Q: What is the target?

A: A DUF4920 domain-containing protein from Flavobacterium, possibly just one domain of it.

Q: Here is its sequence: MILFLSFNTNAQVSSKKKSIDIKDYVLFGEKFSSTKVYSNKQMLKKYESLKKGDTIKAQFRSDIKEVCKKKGCWMSMDLADSKESFVRFKDYGFFVPLNADKQNAIVNGIAYIDVVSVDELRHYAKDGGKSQEEINEITKPKITYAFQATGVLIKK

And the starting minibinder, 64 residues long: QKTEEEKLKAILESMVRWLQWMLESGKFSLKELLKLKKEIEKVAKIYQKKTGEKLGFVKEALKF

Computed backbone of the complex, before any changes:
Amino acid sequence: MILFLSFNTNAQVSSKKKSIDIKDYVLFGEKFSSTKVYSNKQMLKKYESLKKGDTIKAQFRSDIKEVCKKKGCWMSMDLADSKESFVRFKDYGFFVPLNADKQNAIVNGIAYIDVVSVDELRHYAKDGGKSQEEINEITKPKITYAFQATGVLIKK
Amino acid sequence: QKTEEEKLKAILESMVRWLQWMLESGKFSLKELLKLKKEIEKVAKIYQKKTGEKLGFVKEALKF
């Protein structure tokens, strides 16, 4: 009579949205176990807490918005709030099909941010021949939410 | 450690599985299917150049 008492409430709620049946996916890159897979909103919160130079190991699930047309070397994934994660593939060990946009995916790897300071942006603008007025308009750093993936599961 | 040839073969296996799903699902246009065929052919040529081998599973998958 043991007792499948507690699993129904918490596990069902969590696993309903995060369960991974490998038959529903195609693996690209290195095989990985799906342990704690963040939602797109949770992943955005993780990115917002990172500083330049920090990394975290992570898995997250979201929709692929765009795949790089050159060799599938990048893909962008939705993070909520019109933000995106720019996912690249470690060591050129794999790439994704160019037509994978709009598919749901789970990525495994390392999240980090890339920050270009206002001073750096202004320096690049000056070197690029921008006017002083254009340079003066640069008031905020550019922040990119990046992810280096070792493996990707793309939902069929 | 996987060699470059082993990585290319694994990539081709994944792309072929993706193509098979696209064909079986019936959700994709011929244009989309042919675009993936082209991508697979590019990787297969790199594999053949490095190994001298033509992969039967790739050849069979591209017959549609």

Where is the site?

A: It spans target strand residues Y25 to F28, Q103, I154 and K155, plus loop residues G93 to F95, P97 to A100 and K156. All structures and outcomes here are model predictions, untested by experiment. Every mutation is in the binder, and each variant is compared with the baseline, the best design so far.

Q: K7, in the first helix, grazes target G93. Does K7->N enhance predicted affinity?

A: No, it diminishes it. Asparagine still grazes G93, so the contacts don't explain the drop.

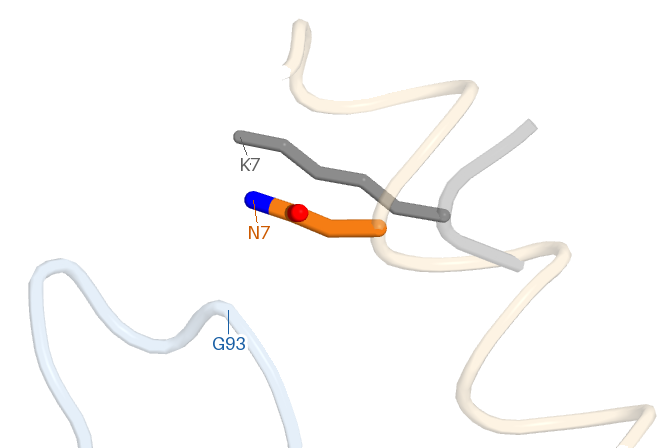
K7->N beside target G93, with the old side chain gray, the new one orange and target residues blue. In every panel, a dashed line is a polar contact in that particular model; the text counts only contacts that most of the models share.

Q: Next come K7->R, I11->M and R17->E together. In the first helix, I11 rests on target F94 and F95, and R17 brushes V26. Is the modelled association weaker or stronger?

A: Stronger, and this becomes the baseline. R7 forms a salt bridge with target D91, and E17 packs against V26. M11 only skims target F28 and G29, while binder M15 loses F95. Better charge pairing may help, but no mutation can be credited alone.

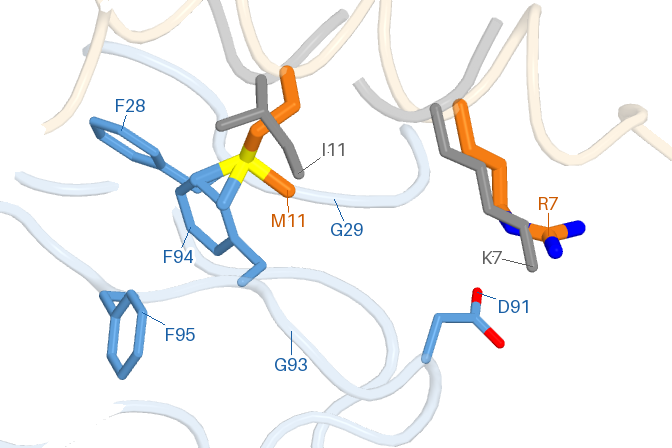
I11->M and K7->R with target F28, D91, F94 and F95.

Q: Before I order M11->Y, S14->N and L30->K together, are they predicted to hurt binding? M11 skims the target, S14 hydrogen-bonds to its L27 backbone and touches its F28, and L30, in the second helix, makes no steady contact.

A: Yes, badly. No reliable pose emerges, and this variant cannot separate the three effects.

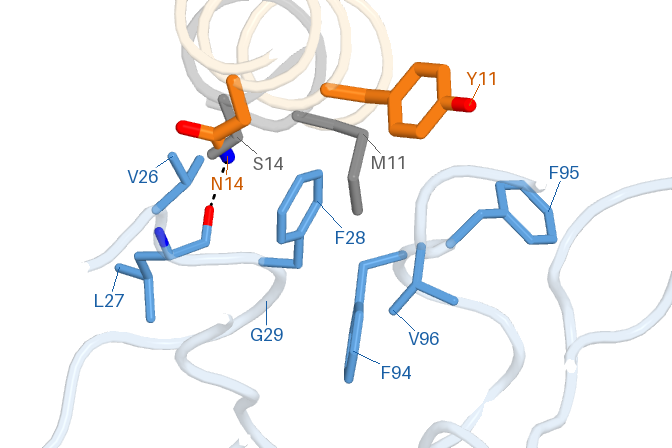
S14->N and M11->Y with target L27, F28, F94 and F95.

Q: W18, in the first helix, contacts target V26, F28, P97, Q103, I154, K155 and K156, and hydrogen-bonds to N99. Would W18->M tighten or loosen the predicted grip?

A: Loosen it greatly. Methionine keeps V26, F28, P97 and I154, but the pose shifts and binder M22 loses target N99. A flexible chain probably cannot replace the broad indole ring, and it lacks the ring's hydrogen-bond donor.

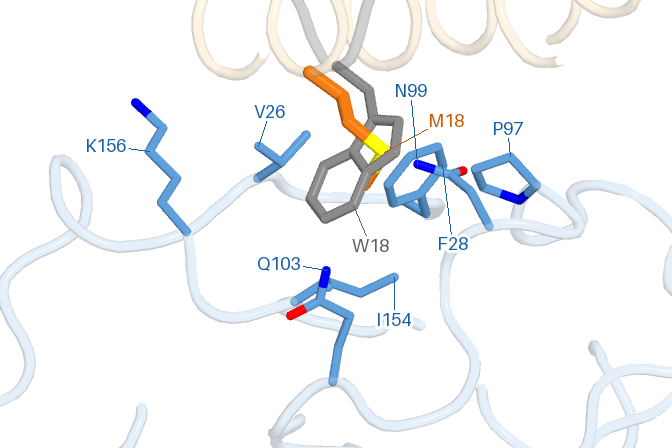
W18->M amid target V26, F28, P97, N99 and I154.

Q: One turn along, W21 lies against target K156. Does W21->L improve computed affinity?

A: No, it falls sharply, and the binder's placement becomes uncertain. An aromatic face can attract lysine's positive charge, which leucine presumably cannot reproduce.

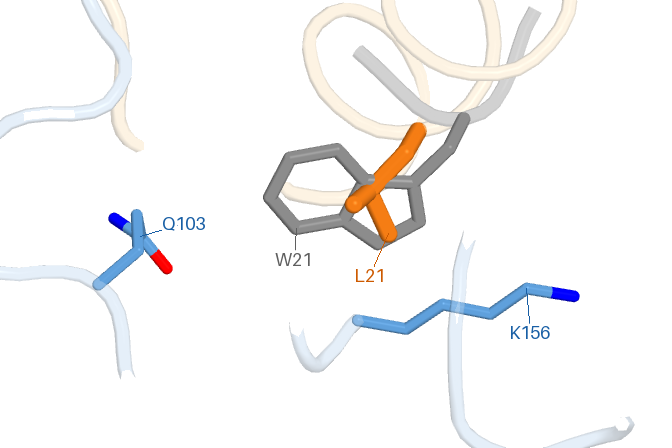
W21->L near target Q103 and K156.

Q: Does S14->R, replacing the serine bonded to target L27, weaken or strengthen the predicted association?

A: It weakens it severely, leaving no dependable pose. Arginine may be too large to sit so near the target backbone.

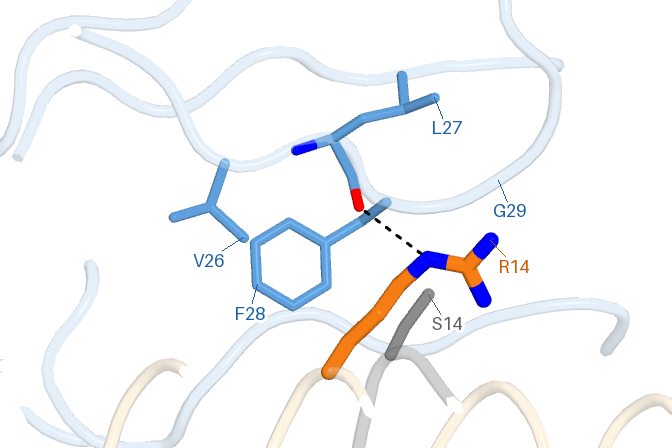
S14->R beside target V26 to G29.

Q: Would W21->E, at the tryptophan on target K156, be expected to hurt binding?

A: Yes, though less than leucine. E21 still touches K156 and binder E17 gains a salt bridge to it, but W18 loses K155 and K156. Charge attraction seems only a partial substitute for the ring.

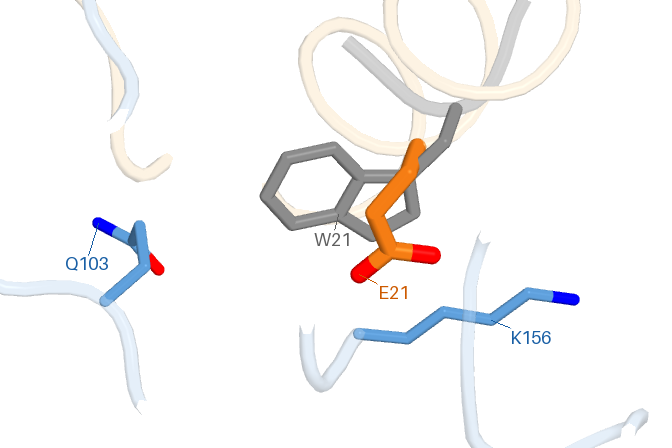
W21->E near target Q103 and K156.

Q: E17 leans on target V26. Would E17->D tighten or loosen the modelled hold?

A: Loosen it. D17 keeps V26 and binder M15 regains F95, but W18 again loses target K155 and K156. With the charge unchanged, side-chain length may matter.

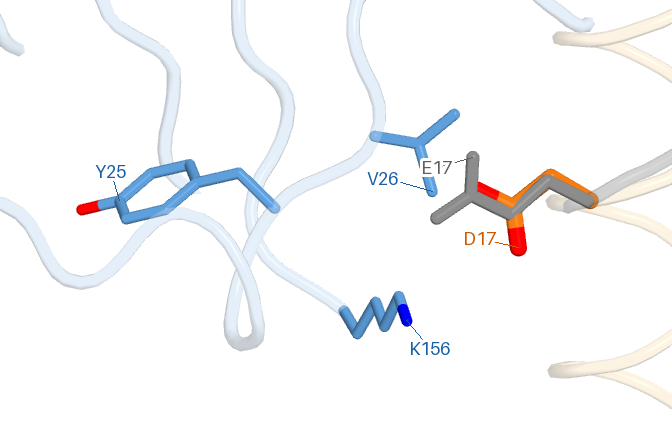
E17->D with target Y25, V26 and K156.

Q: Consider S14->K, E17->N and E39->P. The old residues meet target L27 and F28, V26, and L98, respectively. Is predicted affinity enhanced?

A: No, it is much diminished, with no credible pose. Lysine could crowd position 14 and proline could disrupt the second helix, but their effects are entangled.

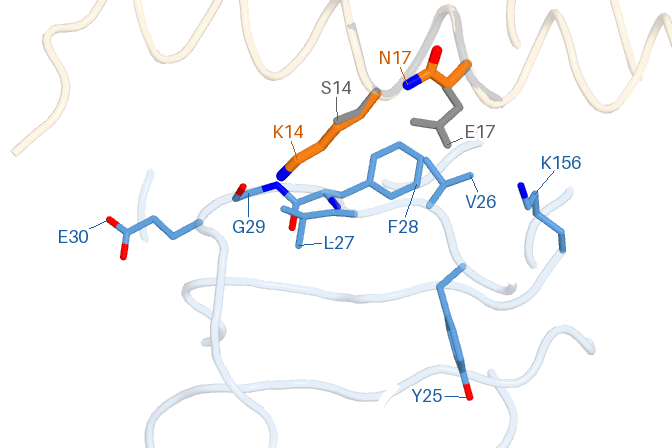
S14->K and E17->N, laid onto the earlier design's pose, with target V26, L27, F28 and K156.

Q: What about S14->N alone, at the contact with target L27 and F28: weaker or stronger in the model?

A: Far weaker, without a trustworthy pose. Asparagine can hydrogen-bond too, so serine's small size and geometry probably matter. This mutation could by itself account for the earlier triple containing it.

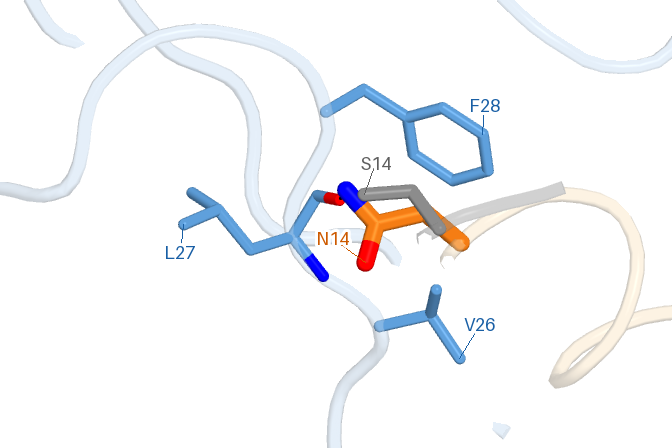
S14->N beside target V26, L27 and F28.

Q: Suppose I order R7->N, S14->D and L36->A. R7 pairs with target D91, S14 bonds to L27, and L36, in the second helix, grazes P97. Does predicted binding suffer?

A: Yes, heavily, and no convincing pose remains. Asparagine cannot form the salt bridge, and aspartate normally cannot donate a hydrogen bond as serine can. Either might contribute, as might the alanine.

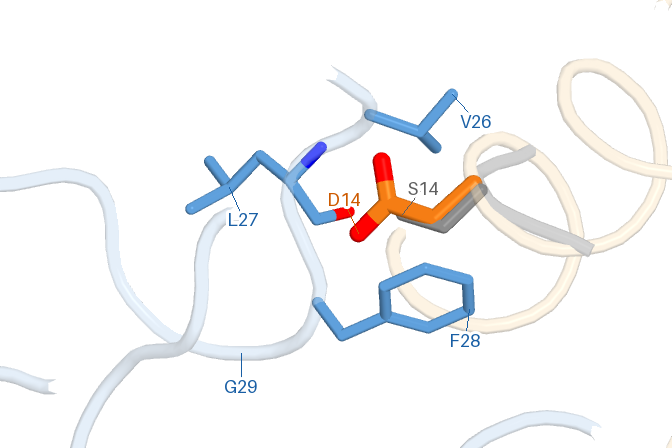
S14->D, laid onto the earlier design's pose, beside target V26 to G29.

Q: K35, in the second helix, sits near target K69. Would K35->E tighten or loosen the computed grip?

A: Tighten it, making this the baseline. E35 has no steady target contact, while binder M15 returns to F95. The likely benefit is relief of repulsion between two lysines.

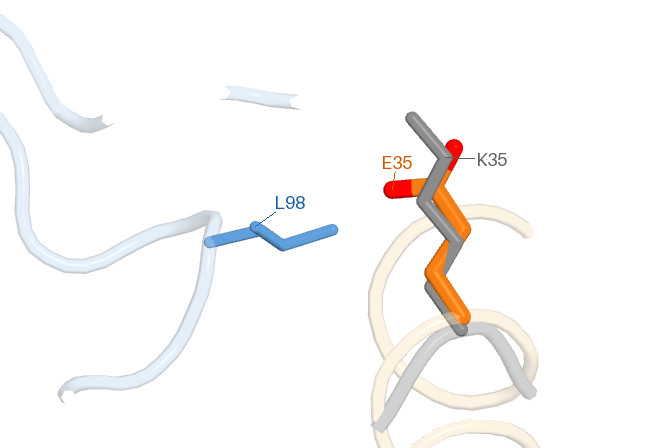
K35->E near target L98.

Q: The binder's own F28, in its loop, lightly touches target N99. Does F28->N raise predicted affinity?

A: No, it lowers it. The light contact persists, leaving the cause unclear. Perhaps the ring supports the binder's fold.

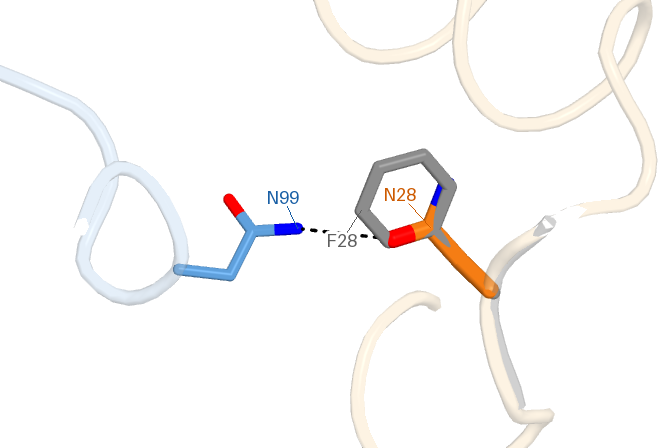
Binder F28->N near target N99, with the old binder laid onto the new pose.

Q: On this baseline, does S14->R, at the hydrogen bond to target L27, weaken or strengthen the modelled association?

A: It again weakens it drastically, with no reliable pose. Any crowding there apparently outweighs the gain from E35.

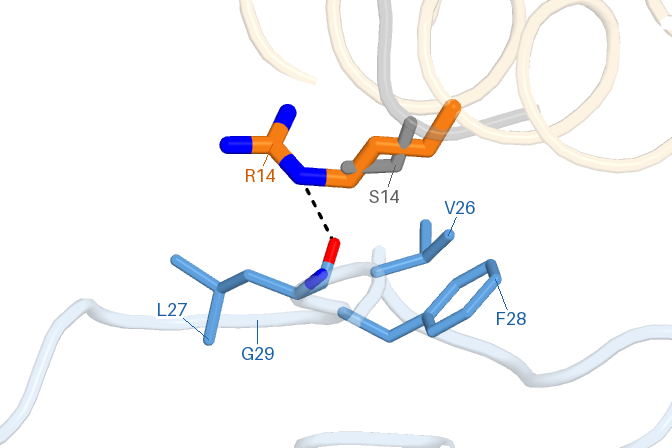
S14->R with target V26, L27, F28 and G29.

Q: M22, in the first helix, rests against target N99. Before I order M22->R, is it predicted to hurt?

A: Yes, greatly; the binder cannot be placed with confidence. A bulky, charged tip may fit poorly where neutral methionine meets this loop.

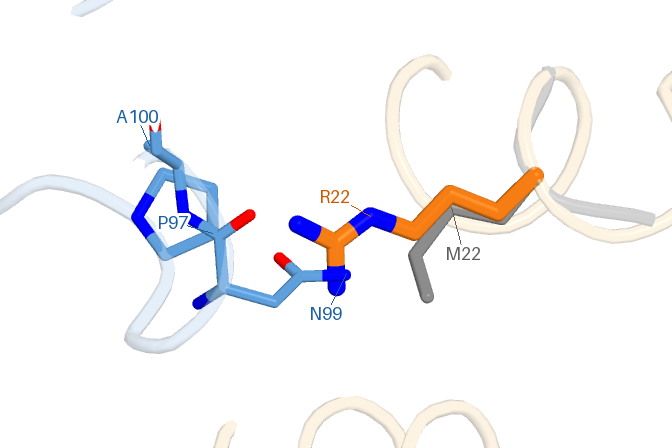
M22->R, laid onto the earlier design's pose, near target P97, N99 and A100.

Q: L36 just reaches target P97. Would L36->E tighten or loosen the predicted hold?

A: Tighten it, so it joins the baseline. E36 only brushes P97 and N99, which explains little. Added negative charge may suit this lysine-rich target.

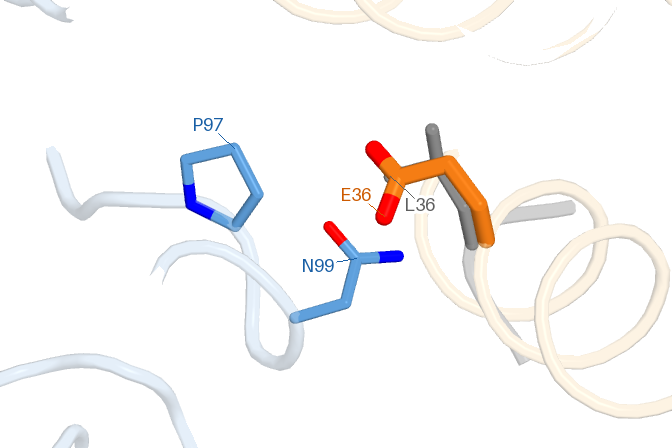
L36->E near target P97 and N99.

Q: Take E17->K, M22->L and E36->M. E17 now touches target V26 and pairs with K156, M22 meets N99, and E36 brushes P97 and N99. Is computed affinity enhanced?

A: No, it drops steeply, with no dependable pose. K17 would face a like charge, but the other mutations may share the blame.

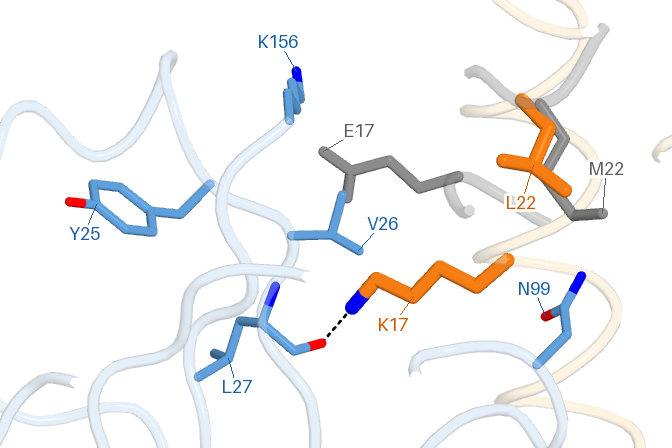
E17->K and M22->L with target V26, N99 and K156.

Q: Which design is best overall?

A: The one carrying K7->R, I11->M, R17->E, K35->E and L36->E. It is predicted to bind far better than the start, with a confident interface.

Its sequence is: QKTEEERLKAMLESMVEWLQWMLESGKFSLKELLEEKKEIEKVAKIYQKKTGEKLGFVKEALKF

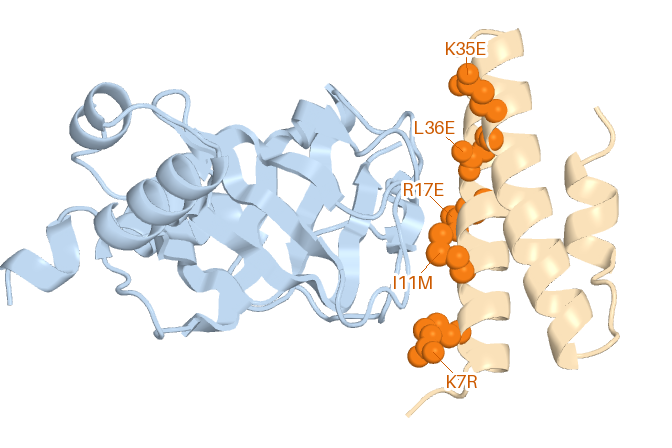
The final complex, with the target pale blue, the binder pale orange and side chains that differ from the start as orange spheres.

Q: What does this target want from a binder?

A: The predictions favor a first helix with tryptophan at 18 spanning the patch around target V26, F28, P97 and I154, and small serine at 14 bonding to the L27 backbone. They also favor W21 and E17 against target K156, and M22 against N99.

Binder M11, M15 and V43 cover target F95, and E39 rests on L98, though none is varied alone. R7 ends up against target G93, so its D91 salt bridge is not a constant feature.

Away from the core, the predictions favor glutamate at 35 and 36 and phenylalanine at binder position 28. They argue against larger residues at 14, replacing either interface tryptophan, shortening E17, arginine at 22, and positive charge near target K69.